The starting design is a nanobody that sits against a bacterial methyltransferase domain protein, mainly through its CDR2 and the neighbouring framework.

Target sequence: MPATPILSDTFDAILCIHVLEHIQEDRKAIHELYRILKPGGWAGISVPIRLDQKTYEDPSITLPEERERAFGETVHVRYYGYDLVDRLSEAGFHVQMYPGKEVDELSRQKYGLRDDENIFYCTKC

Starting nanobody: QVQLQESGGGLVQPGGSLRLSCAASGDISSTYNLGWYRQSPGKQRELVATIAPSGSTLHVYSVKGRFTISRENAKNAWYLQMNSLKPEDTGVYYCHAVSESGEQSWGQGTQVTVSS

The two are predicted to dock like this:
């Protein structure tokens, strides 16, 4: 994934909803999210995830039908697990989770979230 | 297969504190993802906190600043420090461990009741 032209410490907040599961070099993307946020800024991240399993990824699975069986969608390259928190923390984020039903209705409407979506709230100190 | 046993639950007044402990029968080593879940009457079991093999922690936002998960590898144990307890924290608390291969273990649960 090529580096973005965006300067460091630029944004107060970023939403990254249903994006990372499509990116082969997701750790690079996460580091870029961290870099372009201002100190005190935050990223809201949502992906299909199974918190009772480790992330499943297999680079040898390239065919759409195989990806759908392995990852749940023909264009996904992984199915995230509990170690998503490690990938986020390694970039420097402090991570908390909003369960979908604990997100207030005004915020859910503002950000286009479904009732059952968990949001990883990632802060840059 | 690892067997898990919770302790430290009980009855406490609002604003009080409890420390839950989970002891494992087998070696849960640094490769296990460890956690605490809770279940209120009539509701589904929900995540409270996890601590990853790396030591990274995840807490649900509703317990931010009040609950802290930690682990003691030498004792094959992990903990949930619960401060500033509220009536809505009432429920059965379960410890949870998942191996790198996805094998899960659950404790039998310990009751936490926060009532005046």
């Amino acid at each position: 994934m090529p580096a973005t032209p965006i300067l460091s410490d630029t944004f107060d907040a970023i939403l990254c909803i249903h994006v990372l599961e499509h990116i082969q070099e997701d750790r690079k993307a996460i580091h870029e999210l961290y870099r372009i946020l201002k100190p005190g800024g935050w990223a809201g991240i949502s992906v299909p995830i199974r918190l009772d399993q480790k992330t499943y990824e297999d680079p040898s699975i390239t065919l759409p039908e195989e990806r759908e069986r392995a990852f749940g969608e023909t264009v996904h390259v992984r199915y995230y697990g509990y170690d998503l928190v490690d990938r986020l923390s390694e970039a420097g984020f402090h991570v908390q989770m909003y369960p979908g039903k604990e997100v207030d209705e005004l915020s859910r409407q503002k950000y286009g979230l479904r009732d059952d979506e968990n949001i990883f709230y990632c802060t840059k100190c | 297969q690892v067997q898990l046993q919770e302790s430290g639950g009980g009855l406490v007044q609002p604003g009080g504190s409890l420390r839950l402990s989970c002891a494992a029968s087998g070696d849960i080593s640094s490769t296990y993802n460890l956690g605490w879940y809770r279940q209120s009457p009539g509701k589904q079991r929900e995540l409270v906190a996890t601590i990853a093999p790396s030591g990274s922690t995840l807490h649900v936002y509703s317990v931010k600043g009040r609950f802290t998960i930690s682990r003691e590898n030498a004792k094959n144990a992990w903990y949930l420090q619960m401060n500033s307890l509220k009536p809505e924290d009432t429920g059965v608390y379960y410890c949870h461990a998942v191996s790198e291969s996805g094998e899960q273990s659950w404790g039998q649960g310990t009751q936490v009741t926060v009532s005046s």

Residues are numbered sequentially along each chain, not by an antibody scheme. All structures and outcomes here are computed rather than measured.

The binder's L58 nestles among target V85, V95, Q96, M97 and F120, while its H59 and Y61 form backbone hydrogen bonds with that same M97. Binder S54 and S56 hydrogen-bond to the target's helical D86. Binder N33 and V98 lean on target Y82, and Q104 in CDR3 hydrogen-bonds to D52 in a target loop.

## Trial 1: A52I

Is the A52I variant, altered in CDR2, a weaker or stronger partner for the target?

Result: Stronger, the prediction suggests. Alanine only grazes target V85 and D86, whereas isoleucine reaches target Y82, plausibly giving the ring a better nonpolar partner. Binder P53 also meets Y82 as V98 leaves it. Binder N33 gains a hydrogen bond to the target's L51 backbone, and binder E46 a salt bridge to target K101. This variant becomes the current lead.

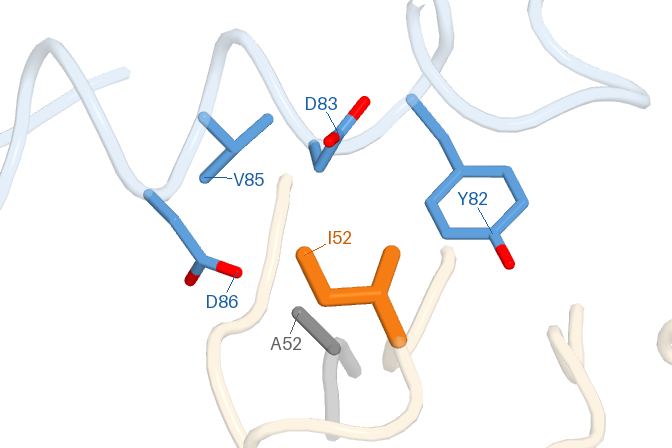
A52I near target Y82, D83, V85 and D86, with the old side chain gray, the new one orange and target residues blue. Dashes in these pictures mark polar contacts in a single prediction; only those that persist from model to model count as bonds in the text.

## Trial 2: Q104H

Does Q104H, in CDR3, count as a gain, a loss or neutral for binding?

Result: Neutral, as modelled. Histidine keeps glutamine's hydrogen bond to target D52 and adds some packing against it. Either side chain can donate to a carboxylate, which may make them interchangeable. The current lead stays.

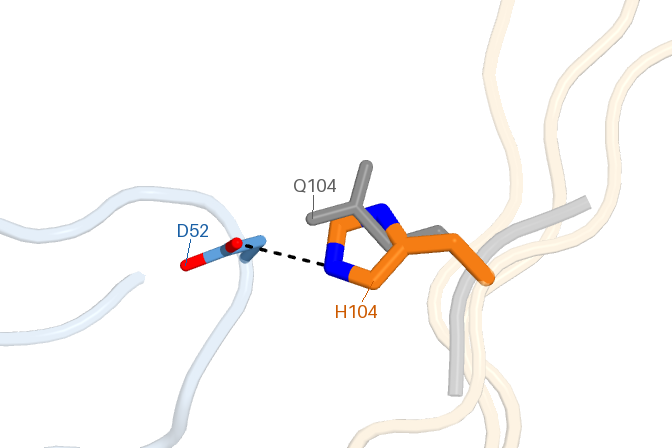
Q104H beside target D52.

## Trial 3: P53L

Would you expect P53L, in CDR2, to help the binder engage the target?

Result: No, it is predicted to hinder engagement greatly. Proline rests on target Y82, but leucine finds no lasting contact. Binder I52 picks up target V85 and D86, while L58 loses V85. Proline's compact ring may both fit the tyrosine and shape the loop, so it stays.

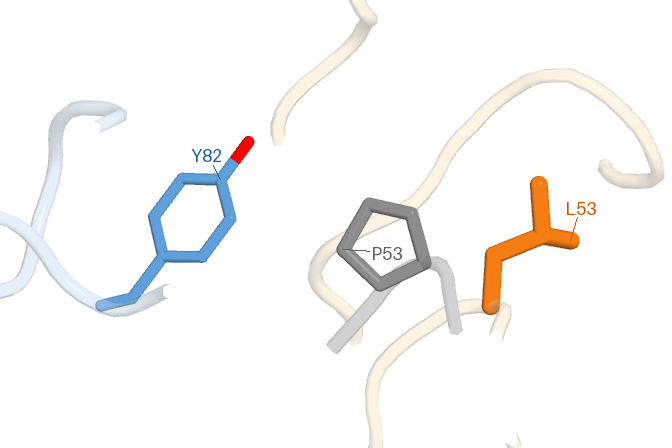
P53L beside target Y82.

## Trial 4: S54M

Is the S54M variant, altered in CDR2, worth pursuing for binding?

Result: No, its predicted binding is far worse. Serine's hydroxyl bonds to target D86; methionine cannot replace that bond and has no stable partner. Several contacts elsewhere go too, including binder L47 against target M97. The aspartate seems to need a small donor here, and serine is retained.

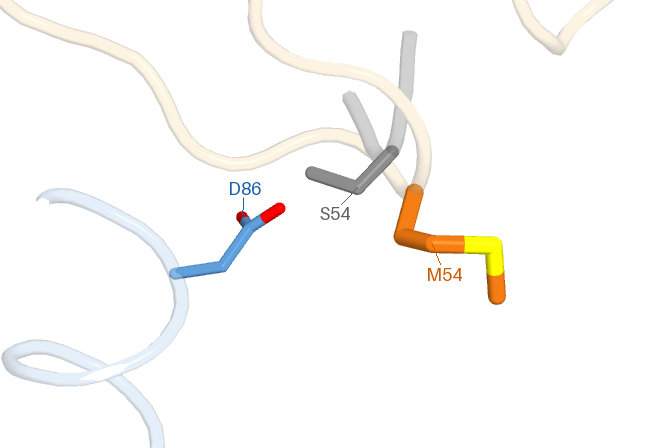
S54M beside target D86.

## Trial 5: L58I

Should the L58I variant, altered in CDR2, bind worse than the current lead?

Result: Yes, it is expected to bind worse. Leucine touches target V85, V95, Q96, M97 and F120, but isoleucine keeps only V85. Branching closer to the backbone probably stops it from filling this largely hydrophobic patch. Leucine remains.

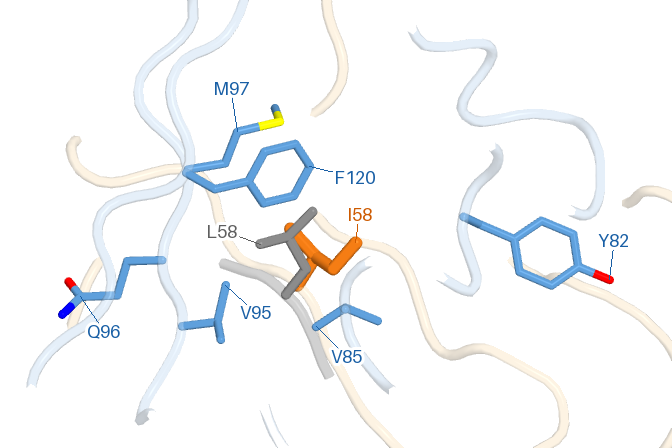
L58I with target Y82, V85, V95, Q96, M97 and F120.

## Trial 6: N33M

Does N33M, in CDR1, make a weaker or stronger partner?

Result: Stronger, by prediction. Methionine gives up asparagine's hydrogen bond to the target's L51 backbone and instead packs against L51, still touching target Y82. Binder I52 also gains target V85. A flexible nonpolar chain apparently suits the leucine and aromatic ring better than an amide does. N33M joins A52I in the current lead.

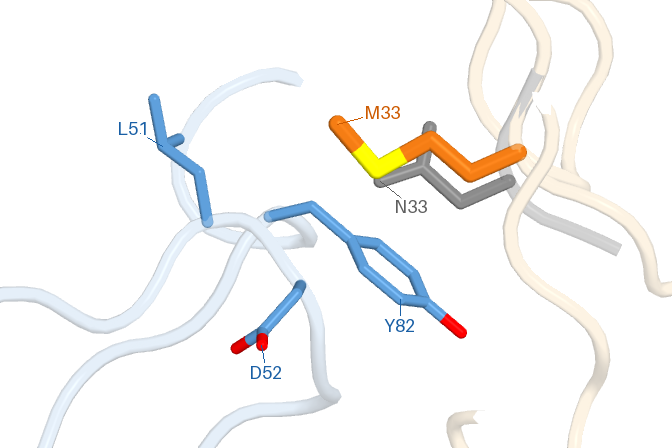
N33M with target L51, D52 and Y82.

## Trial 7: M33G, L34M and I52L

Are M33G and L34M in CDR1, with I52L in CDR2, a gain, a loss or neutral?

Result: A large predicted loss. Glycine gives up methionine's packing on target L51 and only brushes Y82. Binder L52 keeps target Y82 but trades V85 for the acidic D83 and D86. Binder position 34 makes no steady contact either way. Lost hydrophobic packing is a plausible cause, though no single mutation can be blamed. None is kept.

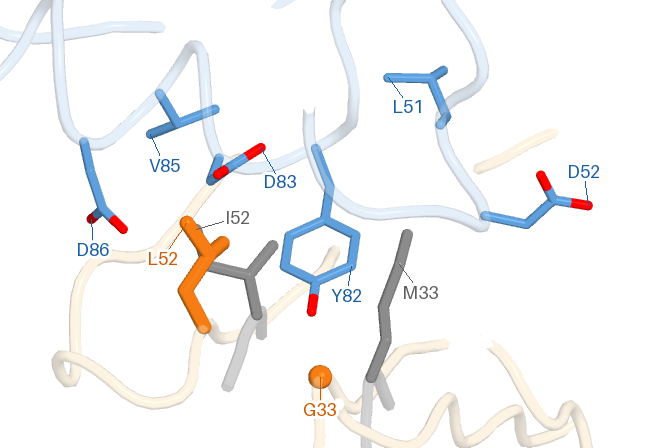
I52L and M33G with target L51, D52, Y82, D83, V85 and D86.

## Trial 8: L58G

Would you expect L58G, in CDR2, to help engagement?

Result: No, predicted engagement is far poorer. The variant has no reliable modelled placement, so its contacts cannot be read. Glycine removes the side chain lying against target V95, Q96, M97 and F120. Together with L58I, this suggests that leucine anchors the interface, and it is retained.

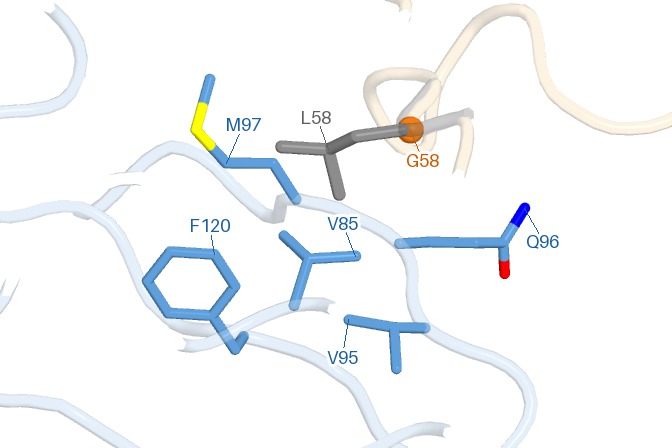
L58G, laid onto the earlier design's pose, with target V85, V95, Q96, M97 and F120.

## Trial 9: I52F

Is the I52F variant, altered in CDR2, worth pursuing?

Result: No, its computed binding is much worse. Phenylalanine touches target Y82 and V85 just as isoleucine does, so the contacts do not explain the drop. The ring may be too bulky where alanine seems too small. Isoleucine stays.

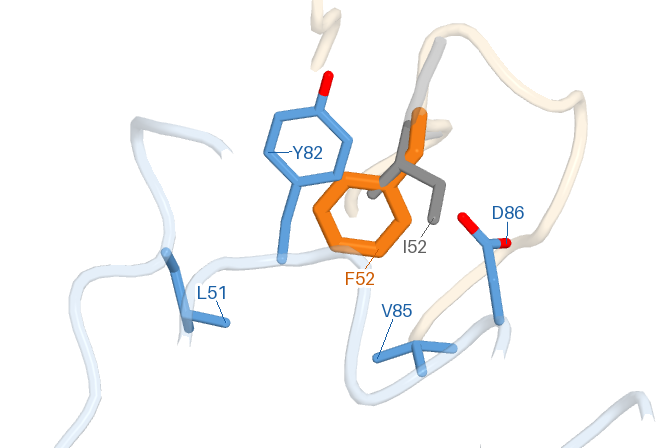
I52F with target L51, Y82, V85 and D86.

## Trial 10: Y32D, G102T and Q104H

Should Y32D in CDR1, with G102T and Q104H in CDR3, bind worse than the current lead?

Result: No, the combination is predicted to bind better. Threonine packs against target D52, where glycine had no steady contact, and histidine preserves the hydrogen bond to D52. Neither residue at binder position 32 engages the target consistently. Q104H alone was neutral earlier, and the new threonine contact may help, but the credit cannot be divided. All three enter the current lead.

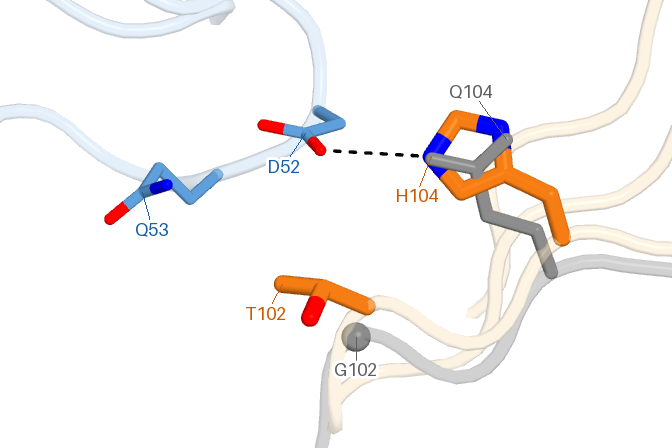
Q104H and G102T with target D52 and Q53.

## Trial 11: S56A, V98Y and T102V

Does S56A in CDR2, with V98Y and T102V in CDR3, make a weaker or stronger partner?

Result: Much weaker, according to the prediction. Alanine loses serine's hydrogen bond to target D86, and valine loses threonine's contact with target D52. The binder's new tyrosine presses on D52, which V98 only skims. Removing two hydroxyls near acidic residues could be costly, but this trial cannot separate the effects. All three are dropped.

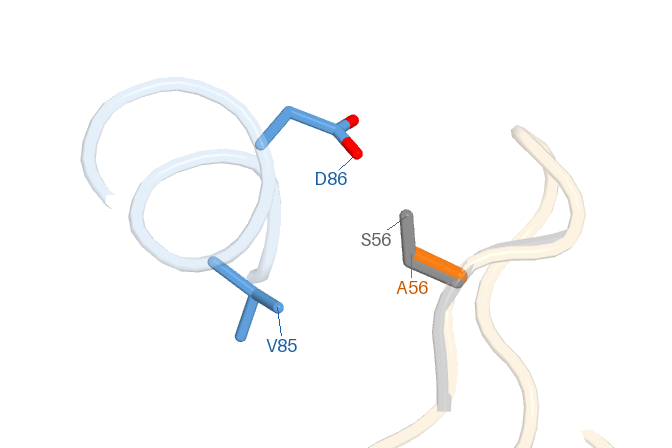
S56A with target V85 and D86.

## Trial 12: V98P

Is V98P, in CDR3, a gain, a loss or neutral?

Result: A large computed loss. Valine's faint touch on target D52 disappears, along with binder H104's hydrogen bond to D52 and binder I52's packing on target V85. Proline may distort the base of CDR3, so valine is kept.

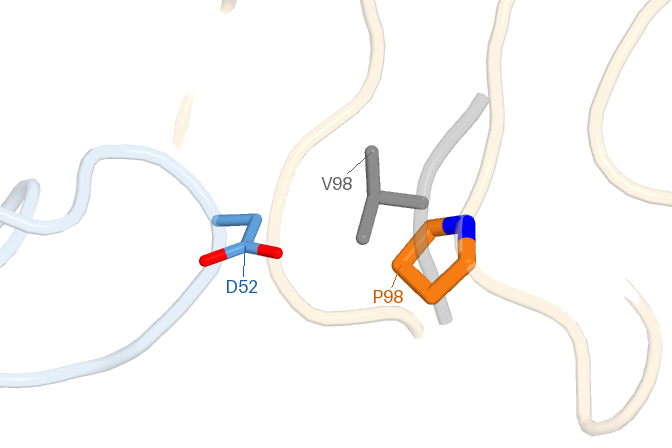
V98P beside target D52.

## Trial 13: V98Y

Would you expect V98Y on its own to help engagement?

Result: No, it is predicted to hinder engagement severely. Tyrosine packs against target D52 more than valine does, and binder H104 adds packing there too, so contacts alone do not explain this. With V98P, it suggests that valine's size and shape support CDR3. This mutation alone could account for the drop in trial 11. Valine stays.

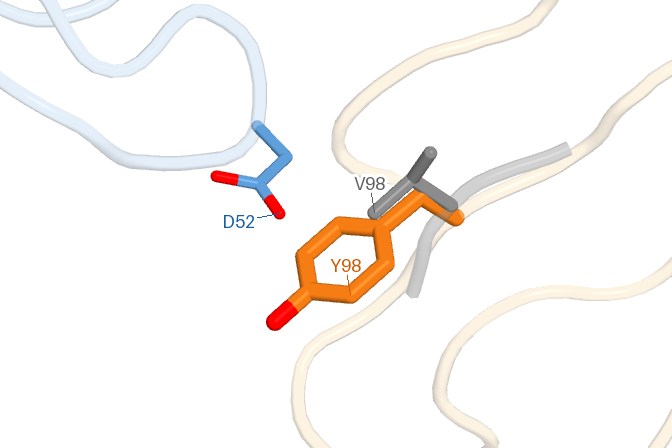
V98Y beside target D52.

## Trial 14: P53S

Is the P53S variant, altered in CDR2, worth pursuing?

Result: No, its modelled binding is worse. Serine scarcely reaches target Y82, and binder I52 loses target V85. Binder D32 now touches and hydrogen-bonds to Y82, apparently without compensating. As with P53L, proline's fit or rigidity seems to be missed, and it remains.

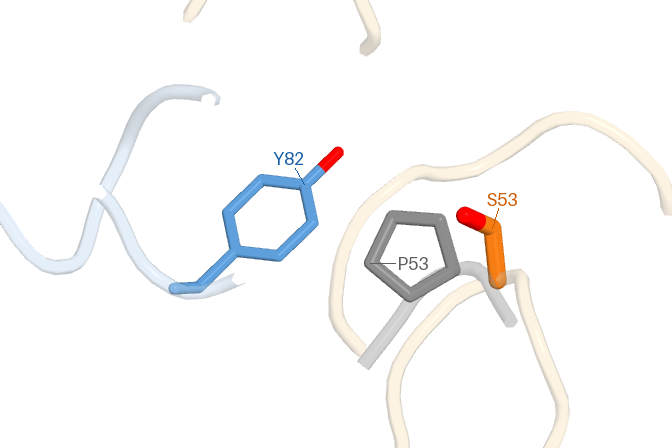
P53S beside target Y82.

## Trial 15: T57L

Should the T57L variant, altered in CDR2, bind worse than the current lead?

Result: No, predicted binding is about the same. Threonine only brushes target V85 and V95, and leucine only V95. This side chain probably contributes little to the interface. The current lead is unchanged.

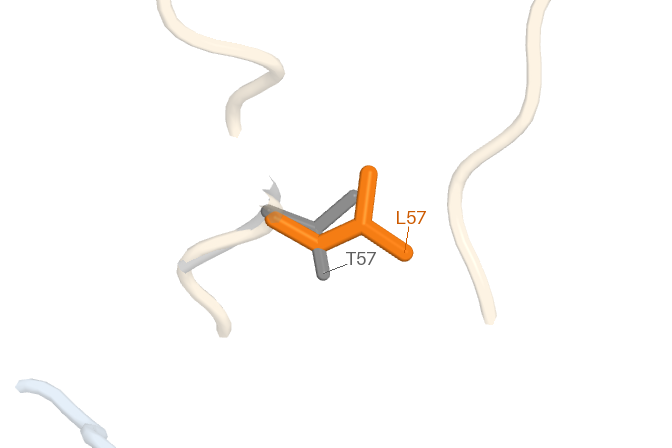
T57L, with no target residue close enough to be drawn.

## The final design

The best design comes from trial 10 and carries Y32D, N33M, A52I, G102T and Q104H. Its interface is modelled with confidence, and its predicted binding is far better than the starting nanobody's.

Final sequence: QVQLQESGGGLVQPGGSLRLSCAASGDISSTDMLGWYRQSPGKQRELVATIIPSGSTLHVYSVKGRFTISRENAKNAWYLQMNSLKPEDTGVYYCHAVSESTEHSWGQGTQVTVSS

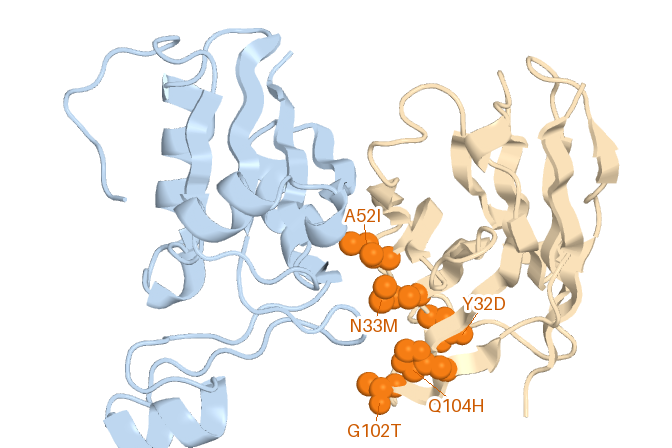
The final complex, with the target pale blue, the binder pale orange and side chains that differ from the start as orange spheres.

## What this target wants

The predictions favor leucine at binder position 58, filling the target's V85, V95, Q96, M97 and F120 patch, next to the backbone bonds from binder H59 and Y61. Around target Y82, they favor fitted nonpolar side chains: methionine at 33, isoleucine at 52 and proline at 53.

The target's aspartates appear to suit polar partners. Binder serines 54 and 56 serve D86, though only 54 is tested alone. Glutamine or histidine at 104 serves D52, with threonine at 102 alongside as part of a favorable combination. Binder position 57 tolerates leucine.

The predictions argue against isoleucine or glycine at binder position 58, phenylalanine at 52, leucine or serine at 53, methionine at 54, and proline or tyrosine at 98. Shape appears to matter more than simply adding bulk or contacts.